The target is a putative zinc-finger domain-containing protein from bacteria, possibly a single domain of it.

Target sequence: MNCREIAEFLNDYVAGTLPDAIHSEFEEHLALCPDCQAYLDGYRKTIALLGELSRAAAADAPPAPEDLIQAILAARQRH

Starting binder: SIEKLKKIVERIEKFIEFYDKLIEELKAEEDEGAEGIIRHLERIKEELERLKEKYERLIAEKELAAALQ

Co-folded model of the target and the binder:
């Protein structure tokens, strides 16, 4: 598994929907690639930020933006 | 409150800085395999910048309203 494939499977990995064989390959690559570790770490933290903003949506705060949610979920390319 | 909104902006700025540094590092490595990661991070950063602008406008509006009271 290489960095291109990491981007393709990132959303499914975090969602826990990867087939066992691909999940194992994903984790093996993470163990060897600091850049992919940083990518996953940032991805998870940004999802956590969205959760905090959604819960903190008071009368004076804007709701969580749909565009940011879609950008996070669009980890892989499609034809 | 204005103070809580400013703290949210500071957090968003730290996320933007983190992504800027990671994008620069990936581009400097010149690995074609990282192009998908770079594109995804650039999209996230762009939306974080737009979100920051929305919060900054809201802060400015509340500061003006407070000054007029």
């Amino acid at each position: 598994m290489n960095c291109r494939e990491i981007a393709e499977f990132l959303n499914d990995y975090v969602a826990g929907t990867l087939p066992d064989a691909i999940h194992s390959e994903f984790e093996e690559h993470l163990a060897l690639c600091p850049d992919c570790q940083a990518y996953l770490d940032g991805y998870r933290k940004t999802i956590a930020l969205l959760g905090e903003l959604s819960r903190a949506a008071a009368a004076d705060a804007p709701p969580a933006p749909e565009d940011l949610i879609q950008a996070i979920l669009a980890a892989r390319q499609r034809h | 409150s204005i103070e809580k909104l400013k703290k949210i902006v500071e957090r968003i700025e730290k996320f933007i800085e983190f992504y800027d540094k990671l994008i620069e590092e990936l581009k400097a490595e010149e690995d074609e395999g990282a192009e998908g990661i770079i594109r995804h991070l650039e999209r996230i950063k762009e939306e974080l910048e737009r979100l920051k602008e929305k919060y900054e406008r809201l802060i400015a509006e509340k500061e003006l309203a407070a000054a007029l009271q």

All structures and effects on binding described here are computed predictions, and none has been measured.

The variant E29L+I44D comes out far behind the starting design in the prediction. The binder's E29, in helix 1, lies near the like-charged target D35, while its I44, in helix 2, rests against target A71 and I72. The variant has no reliable placement. Burying a carboxylate in that nonpolar patch is the likelier cause, though the two effects are not separated.

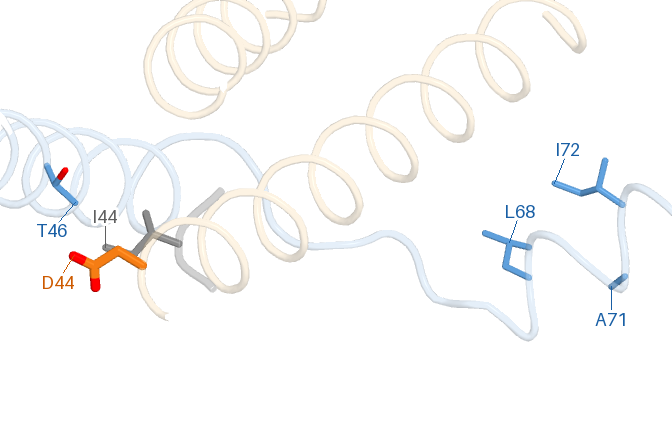
I44D is shown with the old side chain in gray, the new one in orange, and target T46, L68, A71 and I72 in blue. Here and below, any dashes link polar atoms that lie close in one sampled model; the text follows the consensus of the predictions, so the two can differ.

Y55Q is predicted to diminish binding sharply. In helix 2 of the starting design, still the incumbent, the tyrosine lies against target L53 and P62. With glutamine the binding mode becomes uncertain, probably because a flexible polar amide covers these nonpolar residues poorly.

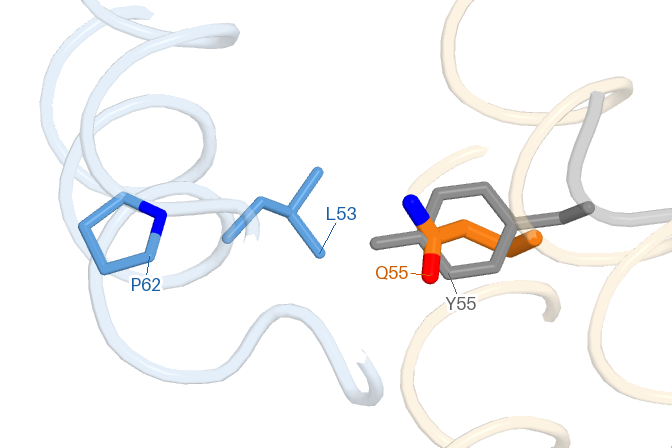
Y55Q is shown beside target L53 and P62.

I44A is far inferior by the score and leaves no well-defined complex. Alanine adds no charge and suits a helix, so the loss suggests that this position needs hydrophobic bulk to fill the space beside target A71 and I72.

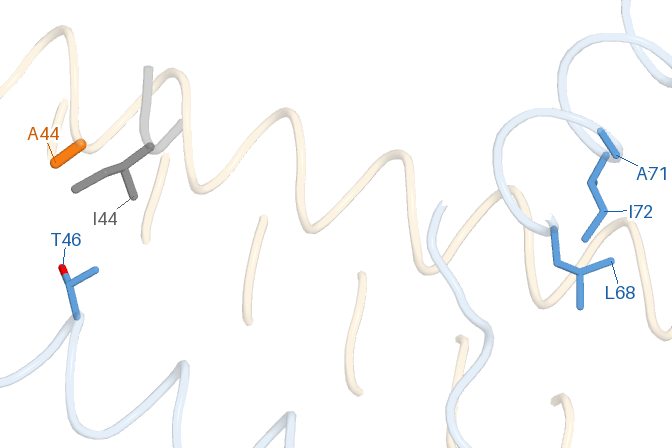
I44A is shown with target T46, L68, A71 and I72.

L5H+L22M falls far behind in the prediction. Both leucines belong to binder helix 1, with L5 touching target A61 and L22 touching target A38. Histidine adds polarity and methionine trades a branched side chain for a flexible one. The variant cannot be placed with confidence, and either substitution could be responsible.

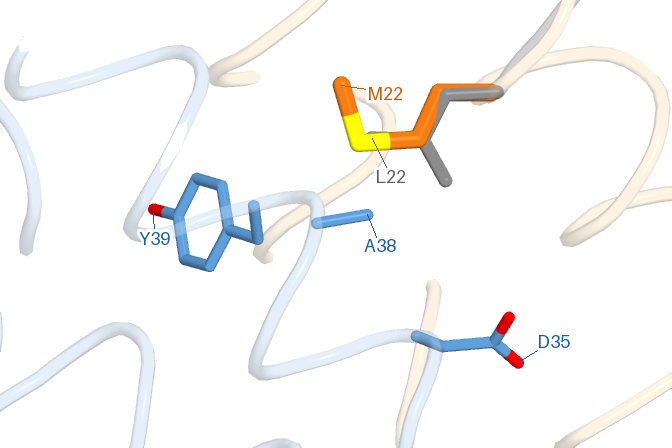
L22M is laid onto the earlier design's pose near target D35, A38 and Y39.

With F15W+E47D, binding is predicted to diminish greatly. The binder's F15, in helix 1, lies across target K45, T46 and L49, and its E47, in helix 2, meets target L68 and the like-charged D67. No dependable arrangement emerges. Tryptophan may be too large, while aspartate keeps the negative charge and favors a helix less.

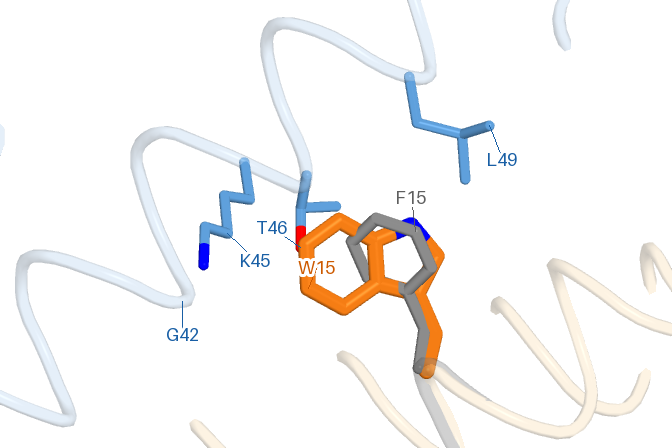
F15W is laid onto the earlier design's pose near target G42, K45, T46 and L49.

By the score, L22Q is far inferior to the incumbent. Replacing the leucine that covers target A38 is enough to leave the binder without a clear placement. Glutamine is similar in size, which points to a need for leucine's nonpolar surface or its branched shape.

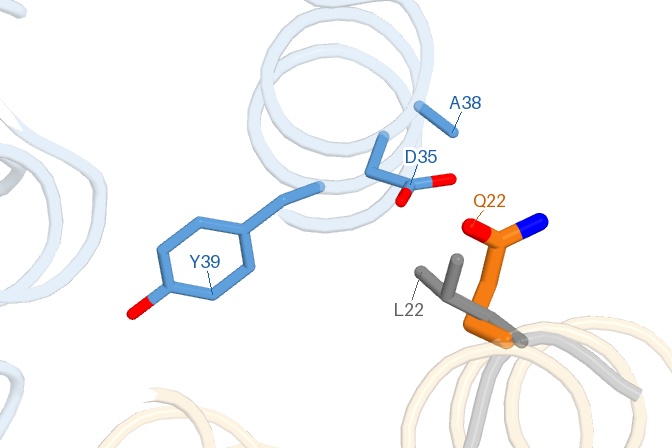
L22Q is overlaid on the earlier design's pose with target D35, A38 and Y39.

F18K+H40Y comes out far behind in the prediction. In helix 1, the binder's F18 covers target A38 and G42. In helix 2, its H40 nestles against target Y39, Y43 and A75, hydrogen bonding to Y39 and to the backbone of A71 and I72. The variant's position is uncertain. Lysine removes a flat nonpolar face and tyrosine is unlikely to match histidine's bonding geometry, so both are suspects.

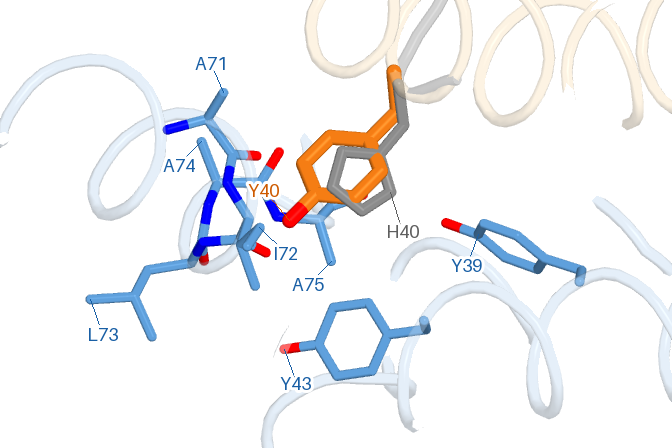
H40Y is laid onto the earlier design's pose among target Y39, Y43 and A71 through A75.

Y19H+E47D is predicted to diminish binding severely. The binder's Y19, in helix 1, sits on target G42 and hydrogen bonds to its backbone and to target T46. Histidine may be too short to do the same, but there is no trustworthy complex to check, and E47D, near target D67, may share the blame.

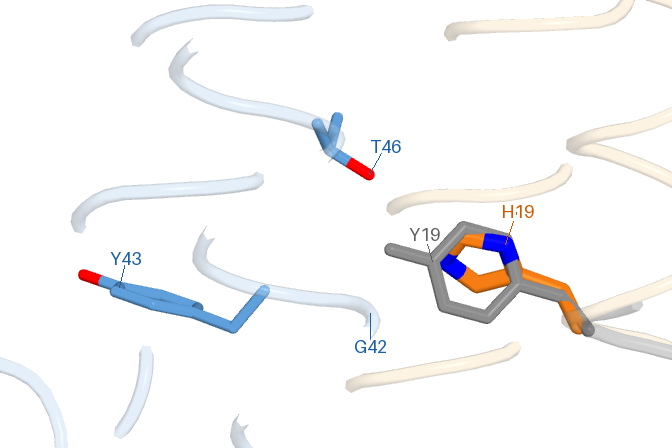
Y19H is overlaid on the earlier design's pose with target G42, Y43 and T46.

A34I+E47A is predicted to boost binding and becomes the incumbent. In the binder's loop, isoleucine settles against target C3, which alanine only grazed. Binder A47 still touches target D67 and L68 but carries no charge, and binder R50 and K54 now form salt bridges with D67. Better packing and relief of repulsion could both contribute.

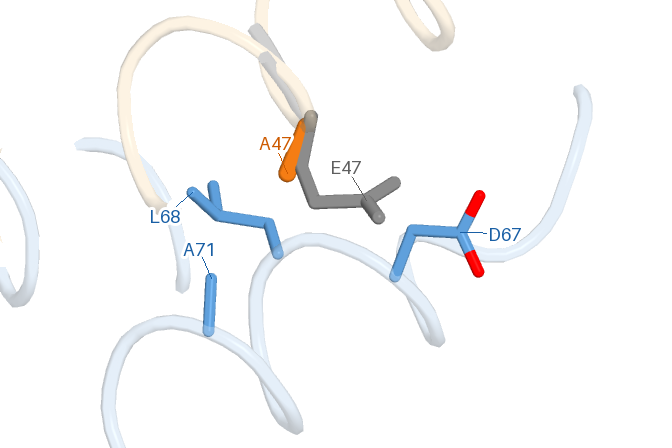
E47A is shown beside target D67, L68 and A71.

F15Q is superior by the score and is carried forward. The ring's contacts with target K45, T46 and L49 give way to hydrogen bonds from glutamine to T46 and the G42 backbone. Glycine leaves its backbone accessible, which may explain why a slender polar group suits this spot. Elsewhere, binder K62 gains a salt bridge to target D60, while binder K54 loses its bridge to target D67.

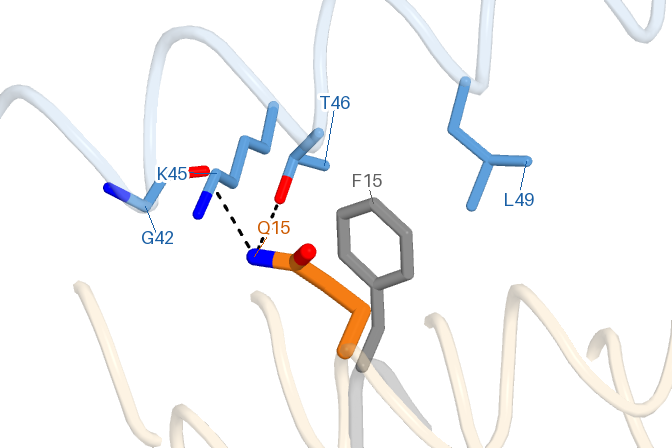
F15Q is shown with target G42, K45, T46 and L49.

E29Y lands far behind the incumbent in the prediction. Tyrosine removes the like-charge pairing with target D35 and instead leans on that residue and hydrogen bonds to it. These local contacts look favorable and do not explain the result. Farther away, binder R43 loses touch with target A71, and binder K62 loses its salt bridge to target D60.

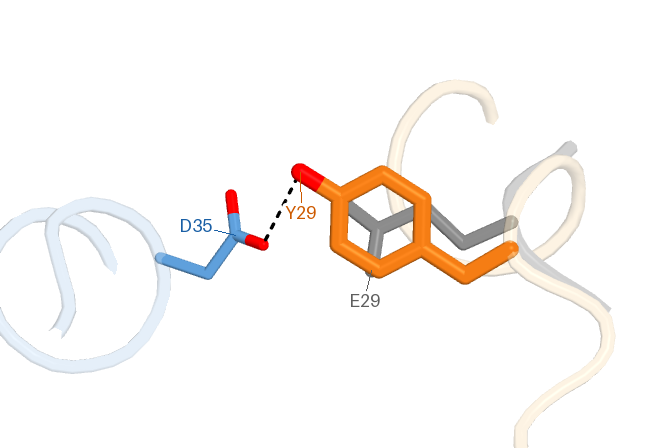
E29Y is shown next to target D35.

Q15F+Y19D is predicted to diminish binding. The restored phenylalanine lies against target G42, K45 and T46, while the aspartate finds no lasting partner. Both binder positions thus give up their hydrogen bonds to target G42 and T46, a plausible reason for the decline. The incumbent keeps Q15 and Y19.

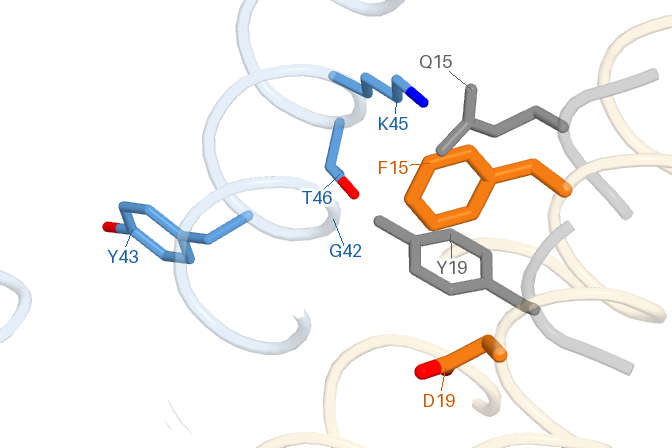
Q15F+Y19D is shown with target G42, Y43, K45 and T46.

A47F+Y55L comes out ahead in the prediction and takes over as incumbent. Where alanine touched target D67 and L68, phenylalanine reaches target L50 and the nonpolar stretch from P62 to P65. Binder L55 keeps the contact with target L53 but not P62. The binder also shifts: its I44 now meets target Y43 and L68, and its H40 trades backbone hydrogen bonds for one to target D67. The broader nonpolar coverage may help, but neither substitution is tested alone.

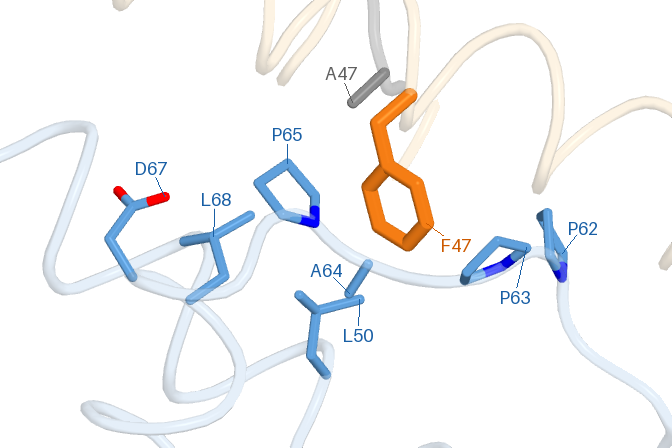
A47F is shown with target L50, P62 through P65, D67 and L68.

L22Y is far inferior by the score. Tyrosine leaves the leucine's partner, target A38, to touch target Y39 and hydrogen bond to the D35 backbone. Around it, binder Y19, L26 and H40 lose their packing against target G42, D35 and Y39, respectively. The larger ring appears to make its own contacts at its neighbors' expense.

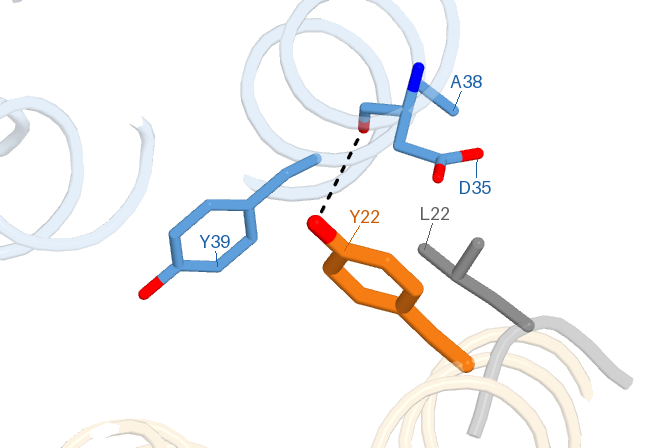
L22Y is shown beside target D35, A38 and Y39.

G33Q+L55F comes out about level in the prediction, and the incumbent stays. The loop glycine only brushes target C3 and R4, whereas Q33 touches target N2 and makes a backbone-to-backbone hydrogen bond with R4. Binder F55 meets target L53, as leucine did. Losses elsewhere, including the bond from binder Q15 to target G42, may offset the gains in the loop.

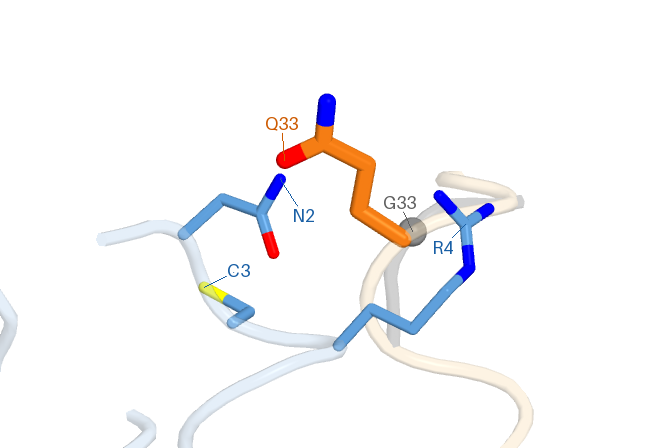
G33Q is shown with target N2, C3 and R4.

For L22A+I44T, binding is predicted to diminish steeply. The incumbent's L22 covers target A38, and its I44 lies against target Y43 and L68. Both substitutions remove nonpolar bulk, and no convincing complex remains. Their shares are unknown, but the result agrees with the single substitutions at both positions.

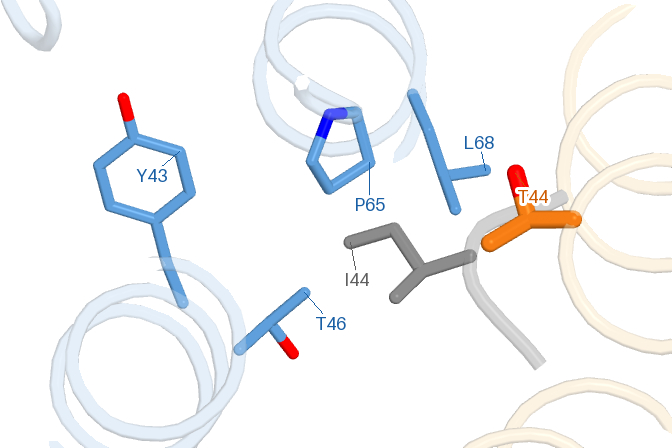
I44T is shown with target Y43, T46, P65 and L68.

L5F+L51I is superior by the score, and both substitutions are kept. Binder L5 scarcely reached target L53, but phenylalanine spreads over L53, A56, A57 and D60. In helix 2, position 51 changes partners from target L53 and P62 to A71 and I72. Binder F47 moves from target L50 to A74 and A75, and binder R43 gains a hydrogen bond to the backbone of target H79. The gain could come from the new ring, this repacking, or both.

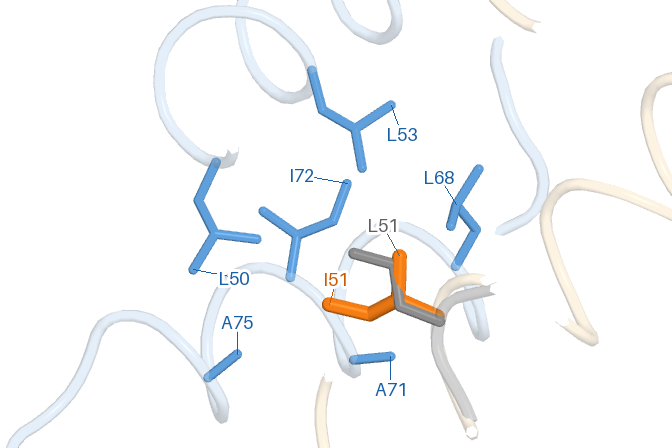
L51I is shown with the old binder laid onto the new pose, among target L50, L53, L68, A71, I72 and A75.

F5L comes out behind in the prediction. Leucine gives up the ring's broad contact and only skims target A56. Binder F47 also returns from target A74 and A75 to L50 and L68, and binder R43 loses its bond to target H79. Because I51 remains in the binder, this reversal isolates a benefit of F5 and suggests that it helps set the position of helix 2.

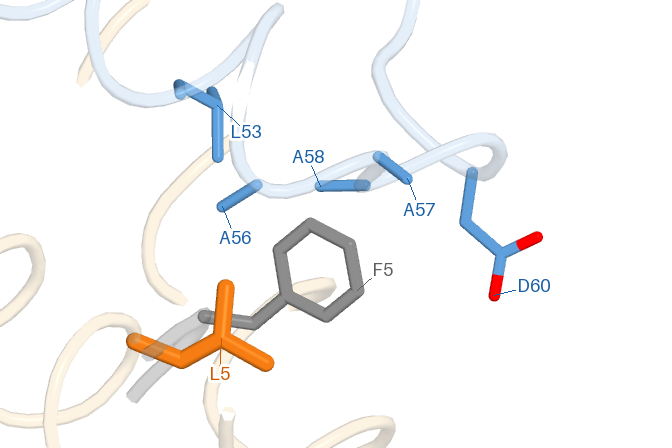
F5L is shown beside target L53, A56, A57, A58 and D60.

H40N+L55Y is predicted to diminish binding greatly. Asparagine preserves histidine's hydrogen bond and packing with target Y39 but loses target Y43, and tyrosine hardly reaches target L53, where leucine sat. The binder shifts, and its F5 comes away from target L53, A56 and A57. That displacement may account for the loss, but cannot be assigned to either substitution.

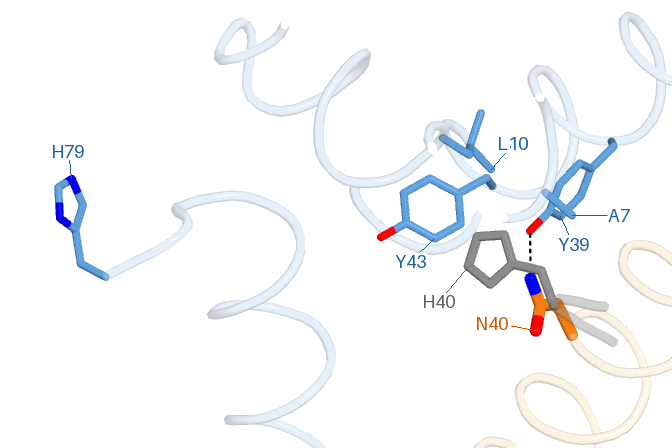
H40N is shown with target A7, L10, Y39, Y43 and H79.

The best design overall carries L5F+F15Q+A34I+E47F+L51I+Y55L. It comes out far ahead of the starting design in the prediction, with a confidently modelled interface.

Final binder: SIEKFKKIVERIEKQIEFYDKLIEELKAEEDEGIEGIIRHLERIKEFLERIKEKLERLIAEKELAAALQ

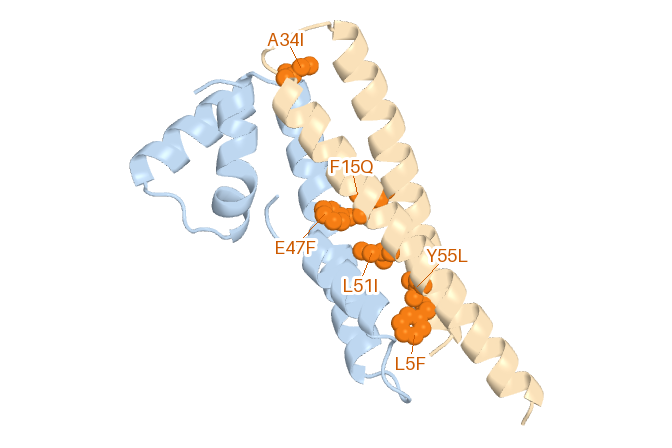
The whole final complex is shown with the target in pale blue, the binder in pale orange, and side chains that differ from the start as orange spheres.

The predictions favor a largely nonpolar face on both binder helices, with a few well-placed hydrogen bonds. On helix 1, they prefer phenylalanine at position 5 over target L53, A56 and A57, and hydrogen-bonding Q15 and Y19 at target G42 and T46. Position 22 favors leucine against target A38, as every variant replacing it falls far behind. On helix 2, the same holds for the bulky, nonpolar I44, which finally rests on target Y43. Histidine at position 40, against target Y39 and Y43, also looks worth keeping, though it is only replaced alongside other substitutions.

Paired substitutions further support hydrophobic side chains at binder positions 34, 47, 51 and 55: I34 on target C3, F47 on target A74 and A75, I51 on target A71 and I72, and L55 on target L53. In the final model, binder R11, K54 and K62 complement the acidic target residues E52, D67 and D60.

The predictions argue against small or polar residues at binder position 44, glutamine or tyrosine at 22, glutamine at 55 and, more tentatively, an acid at 47 near target D67. They also disfavor tyrosine at 29 which, like tyrosine at 22, gains a local hydrogen bond while contacts elsewhere in the interface are lost.